Q: The target is the Spo0A C-terminal domain-containing protein of an unclassified Ruminococcus, and the binder is an antibody Fv.

Target: MNMNEIIREVARRYNTTPEKVYAEMQIAIDAALMNKDPEIQKEWAKVPFSGERPAPEDVIIYLADKLNKLRNTVS

Starting design: VH: QVQLVQSGAEVKKPGASVKVSCKASGYTFTSYEMHWVRQAPGQGLEWMGEINPLTGLTNYNEKFKSRVTMTRDTSTSTVYMELSSLRSEDTAVYYCARQGFYPGFGLWGQGTTVTVSS VL: DIQMTQSPSSLSASVGDRVTITCRASQGIDNFLAWYQQKPGKAPKLLIYSANKLKTGVPSRFSGSGSGTDFTFTISSLQPEDIATYYCQQSLGRTTTFGQGTKLEIK

Predicted structure:
């Protein structure tokens, strides 16, 4: 299931629009980016993105890649 | 266009207060932190503090904490910096600056000159 | 608070010279370091972010290096329009700190 399909399903379930779901995800990311804990700041600095700031897609791709690397070090 | 436009120059007496405004345009106001930086004549840059425009939460430089108040109005995309109990040493140019996602301030206001004279 | 010690305080150089300015942080700041140029009567202009990333539109003669506590800013070949005061800035944690500045002049 791709990210657009997930966003549409969340929007349907909560009786809202895909555009609002995506906007709320961006608001949460923007708020999290303002965390002043140095370790949190360093982690956010690792997230690759294009454009002016991380989008929901960028964060999901980063987290998926990080989880795959952790699984590989266990195997 | 993405810009920060500040209020005009101020002349104040010692003991007074000054409130400088900084109006943001061309970007999502609540997505980026806003900072205030001042510069006395012939001196370096001095960070005064920051405000989270979404929540209104602030972090102040301890030097100014007892005298500075930063606020914002999301309906006008404007931040404010108020400095009370002014002294002659507070004569400076006051800048607002937006922090980009990367470390550093990529967008600056034009500066507001505040002169405190006895 | 993290102190930033910038050196030299002033520097005279000729057009075409390689110019180097350093900043030292009182504790580790990873790459949370920026460099600014400021001309008289103007707001500072961001040149370099994340210690070594050149901001879009900034000439390639400007560069930055370092991580942790020791950082270097370099102009590979000084131009007349590079006369300015240069500042480093750290931004790790709740506060941010500027270096005291380096005034660059042409001989």
């Amino acid at each position: 299931m791709n990210m657009n399909e997930i966003i549409r399903e969340v929007a349907r379930r909560y009786n809202t629009t895909p555009e609002k779901v995506y906007a709320e995800m961006q608001i949460a990311i923007d708020a999290a980016l303002m965390n002043k804990d140095p370790e949190i700041q360093k982690e956010w600095a690792k997230v690759p993105f294009s454009g002016e700031r991380p989008a929901p897609e960028d964060v999901i791709i980063y987290l998926a890649d990080k989880l795959n690397k952790l699984r590989n070090t266990v195997s | 266009q993405v810009q920060l436009v500040q209020s005009g120059a101020e002349v104040k007496k010692p003991g007074a207060s000054v409130k400088v405004s900084c109006k943001a345009s061309g970007y999502t106001f609540t997505s980026y932190e806003m900072h205030w930086v001042r510069q006395a004549p012939g001196q370096g840059l001095e960070w005064m503090g920051e405000i989270n425009p979404l929540t209104g939460l602030t972090n102040y430089n301890e030097k100014f904490k007892s005298r500075v108040t930063m606020t914002r109005d999301t309906s006008t995309s404007t931040v404010y910096m108020e400095l009370s109990s002014l002294r002659s040493e507070d004569t400076a140019v006051y800048y607002c600056a937006r922090q980009g996602f990367y470390p550093g301030f990529g967008l600056w206001g034009q500066g507001t000159t505040v002169t405190v004279s006895s | 608070d993290i102190q930033m010690t910038q050196s030299p305080s002033s520097l005279s150089a000729s057009v075409g010279d390689r110019v180097t300015i350093t900043c030292r942080a009182s504790q580790g700041i990873d790459n949370f370091l920026a460099w600014y140029q400021q001309k008289p009567g103007k707001a500072p202009k961001l040149l370099i972010y994340s210690a070594n990333k050149l901001k879009t539109g900034v000439p390639s003669r400007f560069s930055g290096s370092g991580s942790g506590t020791d950082f270097t800013f370099t102009i590979s070949s000084l131009q007349p329009e590079d006369i300015a005061t240069y500042y480093c800035q750290q931004s790790l944690g709740r506060t941010t700190t500027f270096g005291q500045g380096t005034k660059l002049e042409i001989k």

How does the binder sit?

A: All structures and outcomes here are model predictions, not measurements. Numbering runs sequentially along each chain, and binder residues are marked VH or VL. VH contacts the target's D30, M34, K36 and E52, with VH F101 against a largely hydrophobic patch including L33, W44 and F49. VL touches K36 and the helix bearing P38, Q41, K42 and A45.

Q: VH Q99, in CDR-H3, grazes the target's K36. With Q to F at position 99, which way does predicted binding move?

A: Upward, and this becomes the working design. The phenylalanine has no stable target contact, and VH F101 loses the target's P54, so contacts don't explain the gain.

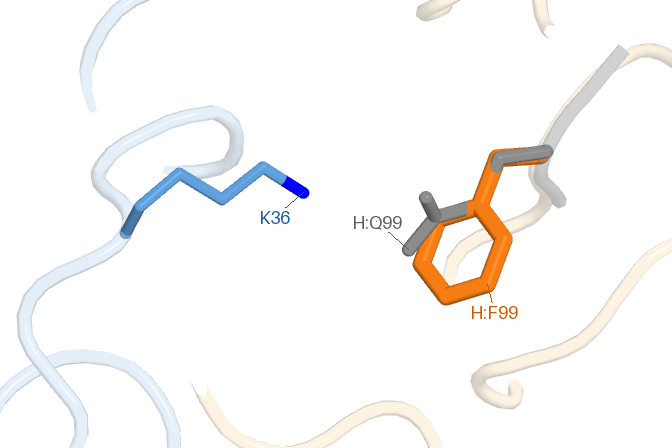
VH Q to F at position 99 near the target's K36, with the old side chain gray, the new one orange and target residues blue. Dashes in these pictures mark polar contacts in a single prediction; the text follows the consensus of the predictions, so the two can differ.

Q: VL L92, in CDR-L3, rests against the target's P38, Q41 and K42. Can a variant with L to Y at position 92 out-bind the working design?

A: No, it is predicted to fall far short, with no reliable binding arrangement. Tyrosine may be too bulky against this helix.

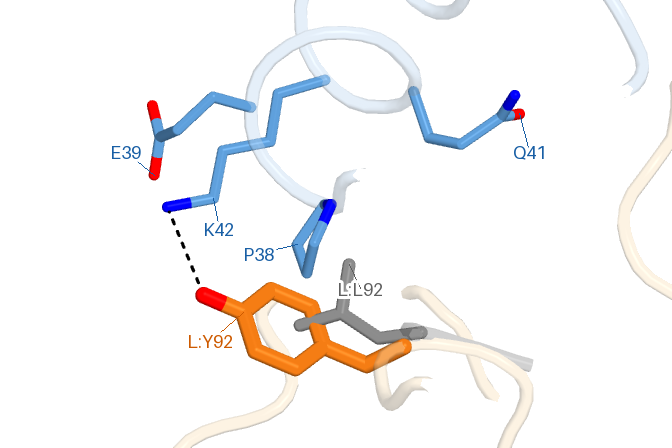
VL L to Y at position 92, with the target's P38, E39, Q41 and K42.

Q: VH T55, in CDR-H2, makes no lasting target contact. Is T to S at position 55 tolerated?

A: Yes, with predicted affinity about unchanged, so the working design keeps threonine. Serine makes no lasting contact either, suggesting the methyl group matters little.

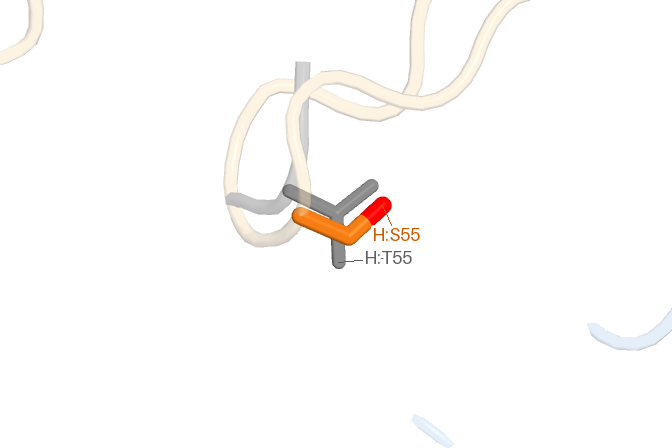
VH T to S at position 55, with no target residue close enough to draw.

Q: VH E50 forms a salt bridge with the target's K36, VH F101 touches L33 and R53, and VL L92 lies on the helix. Is combining VH E to L at position 50, VH F to Y at position 101 and VL L to I at position 92 better, worse or a tie?

A: Far worse in the prediction, with no convincing placement. Losing the salt bridge could contribute, but no change is isolated.

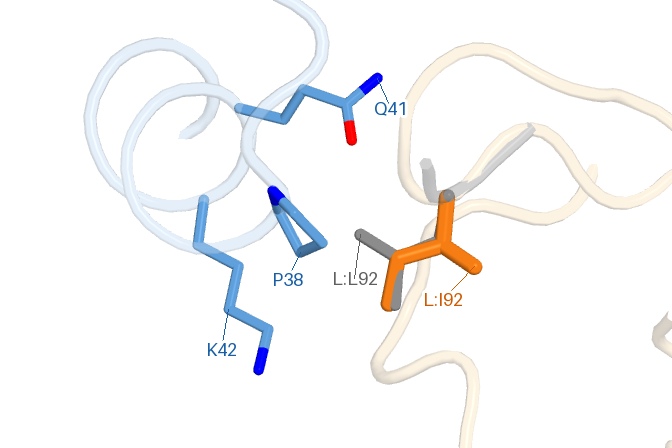
VL L to I at position 92, overlaid on the earlier pose, with the target's P38, Q41 and K42.

Q: VH Y32, in CDR-H1, hydrogen-bonds to the target's E52 and R53 and leans on R53. Would Y to D at position 32 hold the target more firmly?

A: No, much less firmly by prediction, and the complex is uncertain. Aspartate removes the ring and puts negative charge near E52, either of which could hurt.

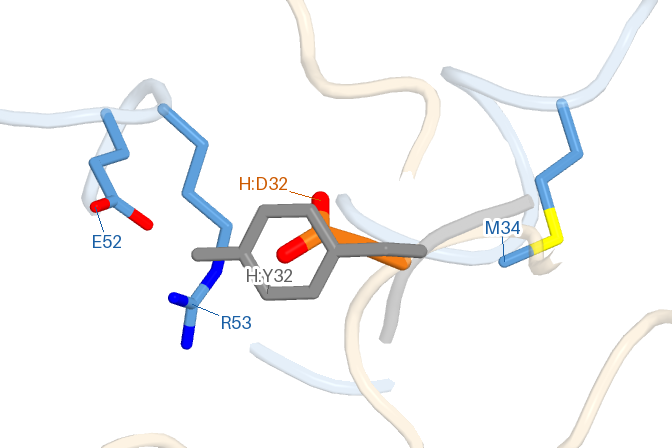
VH Y to D at position 32, with the target's M34, E52 and R53.

Q: VL G93 hydrogen-bonds through its backbone to the target's Q41. How would G to T at position 93 fare?

A: Likely far worse than the working design, and no dependable pose emerges. A branched side chain may crowd the target or disfavor the backbone shape that bond needs.

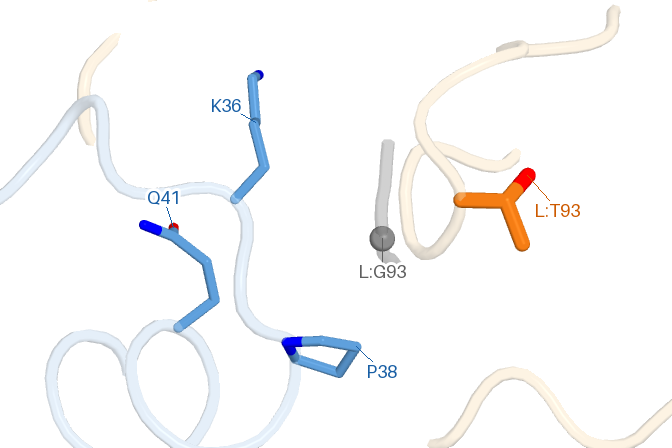
VL G to T at position 93, with the target's K36, P38 and Q41.

Q: VH Y32 bonds to the target's E52 and R53, VH L54 brushes A31, and VL F32 covers Q41, K42 and A45. Where does binding go with VH Y to D at position 32, VH L to A at position 54 and VL F to T at position 32?

A: Sharply downward, most likely, with the docking unresolved. The aspartate alone already fares badly, so this says little about the other changes.

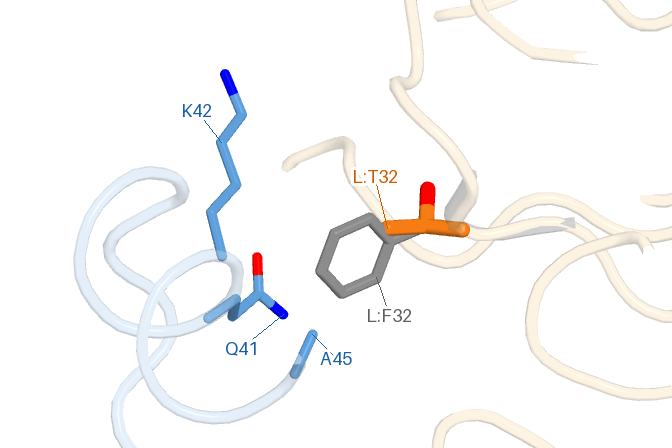
VL F to T at position 32, overlaid on the earlier pose, with the target's Q41, K42 and A45.

Q: VH N59, in CDR-H2, only skims the target's K36. Can N to D at position 59 beat the working design?

A: No, the prediction is a tie, and asparagine stays. Aspartate also only skims K36, perhaps too loosely for its charge to help.

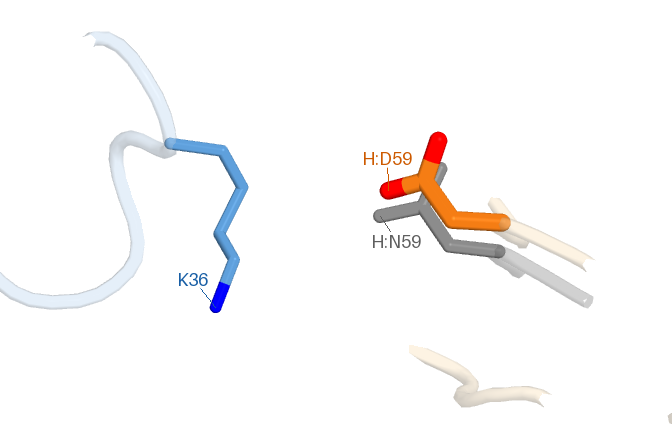
VH N to D at position 59, with the target's K36.

Q: VH S31 hydrogen-bonds to the target's D30 and R53. Does affinity survive S to K at position 31?

A: No, predicted affinity drops steeply. Both bonds disappear and lysine lies against R53. The lost bonds and neighboring positive charges probably both cost something.

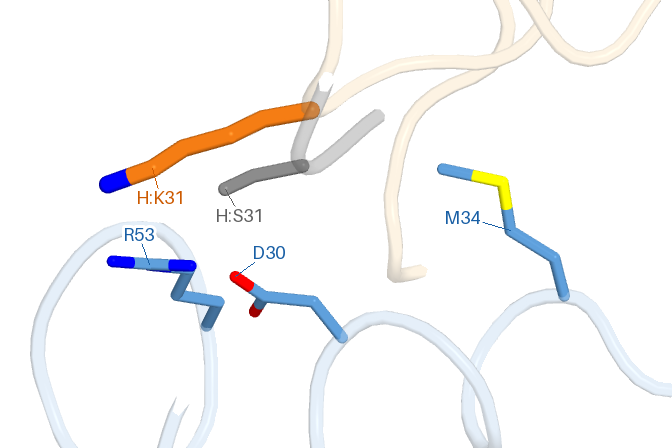
VH S to K at position 31, with the target's D30, M34 and R53.

Q: VH R98 forms a salt bridge with the target's E52, while VL F32 and VL L92 share Q41 and K42. What is the verdict on VH R to Y at position 98, VL F to P at position 32 and VL L to N at position 92?

A: Much worse, as computed, with no trustworthy pose. The variant gives up a charge pair and hydrophobic surface together, so blame cannot be divided.

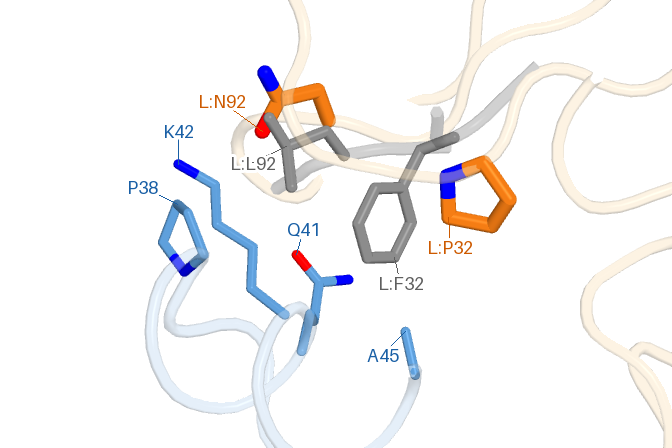
VL F to P at position 32 and L to N at position 92, overlaid on the earlier pose, with the target's P38, Q41, K42 and A45.

Q: VH E33 touches the target's M34 and forms a salt bridge with K36. Would E to Y at position 33 tighten the hold?

A: No, it is expected to loosen greatly, and the binder's placement is unclear. K36 probably needs this compact acidic partner.

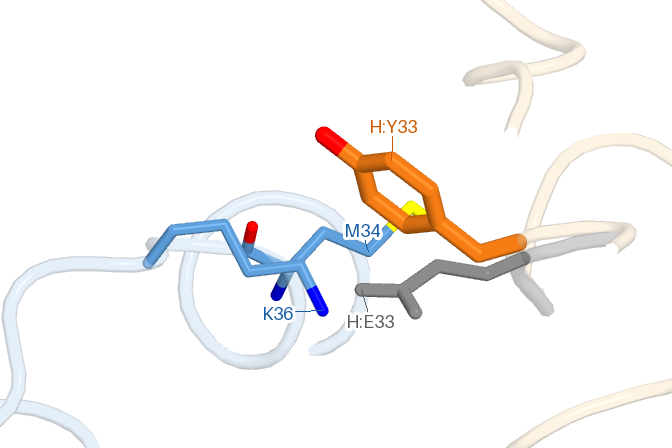
VH E to Y at position 33, overlaid on the earlier pose, with the target's M34 and K36.

Q: VH Y32 meets the target's E52 and R53, VL F32 meets the helix, and VL R94 lies against K36. How would VH Y to V at position 32, VL F to M at position 32 and VL R to G at position 94 fare together?

A: Likely far worse, without a credible bound arrangement. Losing both aromatic rings is a plausible cause, though the glycine could also matter.

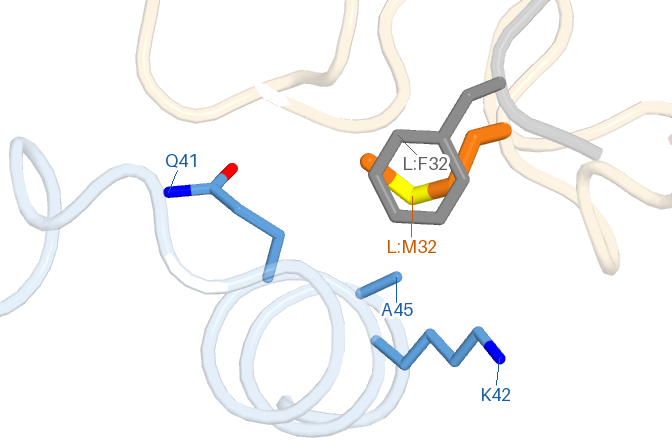
VL F to M at position 32, with the target's Q41, K42 and A45.

Q: VL R94, in CDR-L3, presses against the target's K36. Which way does binding move with R to Y at position 94 alone?

A: Upward in the prediction, making this the working design. Tyrosine touches K36 and D37, and VH E33 gains packing on K36, though VH S31 loses its bond to R53. A neutral ring may suit the lysine better than another positive charge.

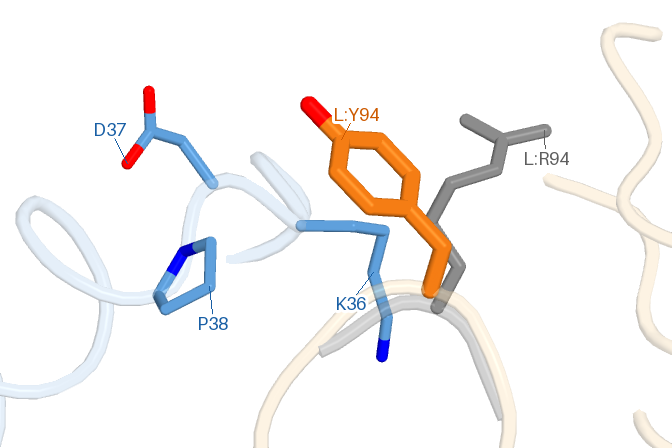
VL R to Y at position 94, with the target's K36, D37 and P38.

Q: VH Y32 still bonds to the target's E52 and R53, while VH P103 and VL T95 lack stable target contacts. Can VH Y to F at position 32, VH P to I at position 103 and VL T to Y at position 95 out-bind the working design?

A: Yes, by prediction, and all three carry forward. VH F32 lies against E52 and R53 without hydrogen bonds, VH I103 reaches F49 and E52, and VL Y95 makes no stable contact. VH F101 trades R53 for Q41, W44 and A45, while VH E33 and VH E50 lose packing on K36 but keep their salt bridges. Better hydrophobic coverage may explain the gain, but no single change can be credited.

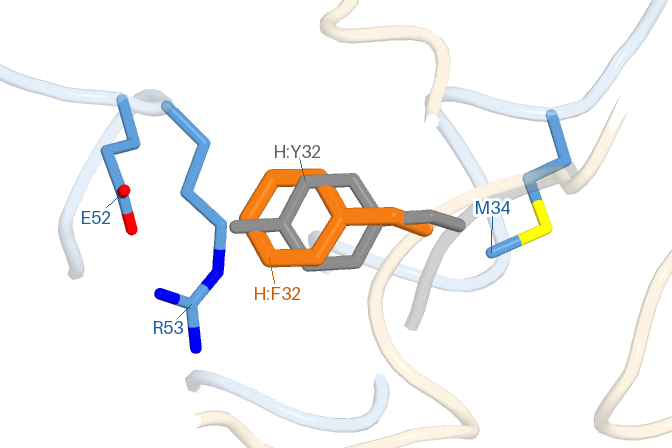
VH Y to F at position 32, with the target's M34, E52 and R53.

Q: VL Y94 now rests on the target's K36. Is Y to R at position 94 tolerated?

A: Yes, predicted affinity stays about level, and the working design keeps tyrosine. Arginine scarcely reaches K36 here, so tyrosine's earlier advantage seems to depend on its surroundings.

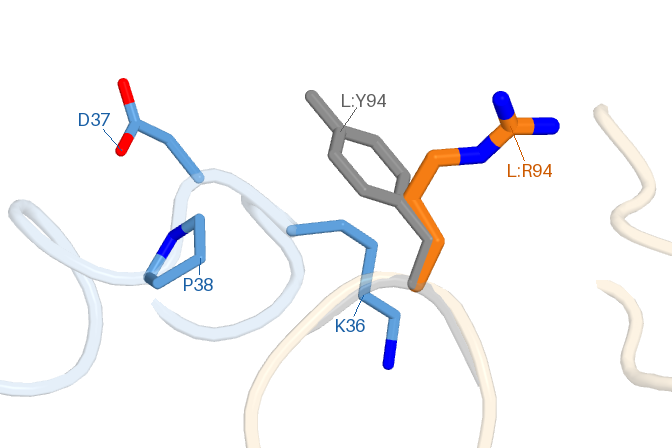
VL Y to R at position 94, with the target's K36, D37 and P38.

Q: VH S31 touches and hydrogen-bonds to the target's D30. Is S to Y at position 31 better, worse or a tie?

A: Far worse, as modelled. Like lysine, tyrosine abandons D30 and lies against R53, suggesting that this spot needs a small hydrogen-bonding side chain.

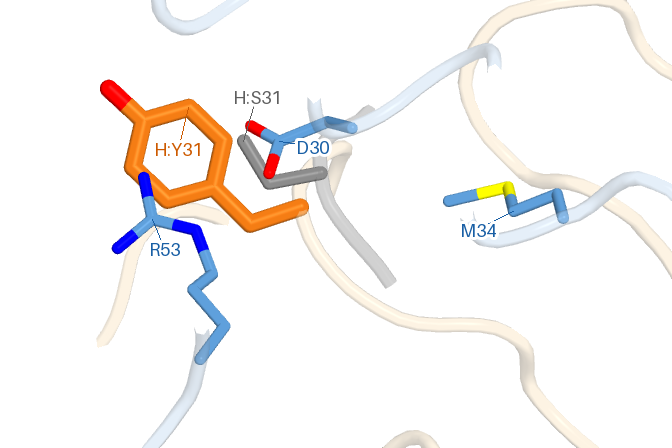
VH S to Y at position 31, with the target's D30, M34 and R53.

Q: Which design is best overall?

A: The working design, with VH F32, VH F99, VH I103, VL Y94 and VL Y95. It is predicted to bind far better than the start, with a confidently modelled interface.

Final design: VH: QVQLVQSGAEVKKPGASVKVSCKASGYTFTSFEMHWVRQAPGQGLEWMGEINPLTGLTNYNEKFKSRVTMTRDTSTSTVYMELSSLRSEDTAVYYCARFGFYIGFGLWGQGTTVTVSS VL: DIQMTQSPSSLSASVGDRVTITCRASQGIDNFLAWYQQKPGKAPKLLIYSANKLKTGVPSRFSGSGSGTDFTFTISSLQPEDIATYYCQQSLGYYTTFGQGTKLEIK

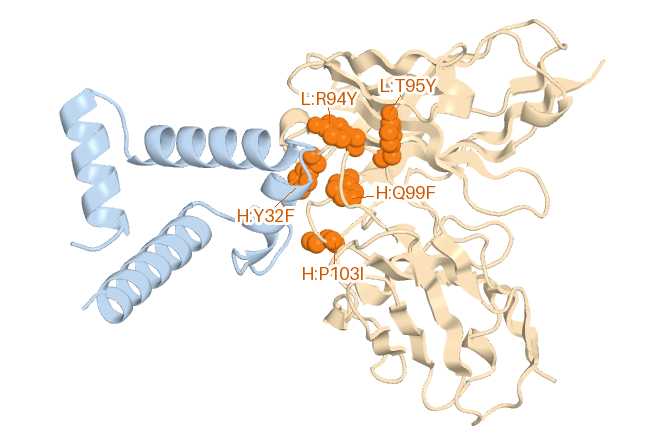
The final complex, with the target pale blue, the binder pale orange and side chains that differ from the start as orange spheres.

Q: What does this target want from a binder?

A: The predictions favor a small hydrogen-bonding residue at VH 31 for the target's D30, an aromatic ring at VH 32 against E52 and R53, and an acid at VH 33 for K36. The best design also pairs VH E50 with K36 and VH R98 with E52, though neither is tested alone.

Hydrophobic side chains carry much of the rest: VH F101 on L33 and W44, VH I103 on F49, and VL F32 and VL L92 along the Q41 helix, beside the backbone bond from VL G93. VL 94 accepts tyrosine or arginine in the final setting, and conservative changes at VH 55 and VH 59 make little difference.

The predictions disfavor large residues at VH 31, aspartate at VH 32, tyrosine at VH 33 or VL 92, and threonine at VL 93.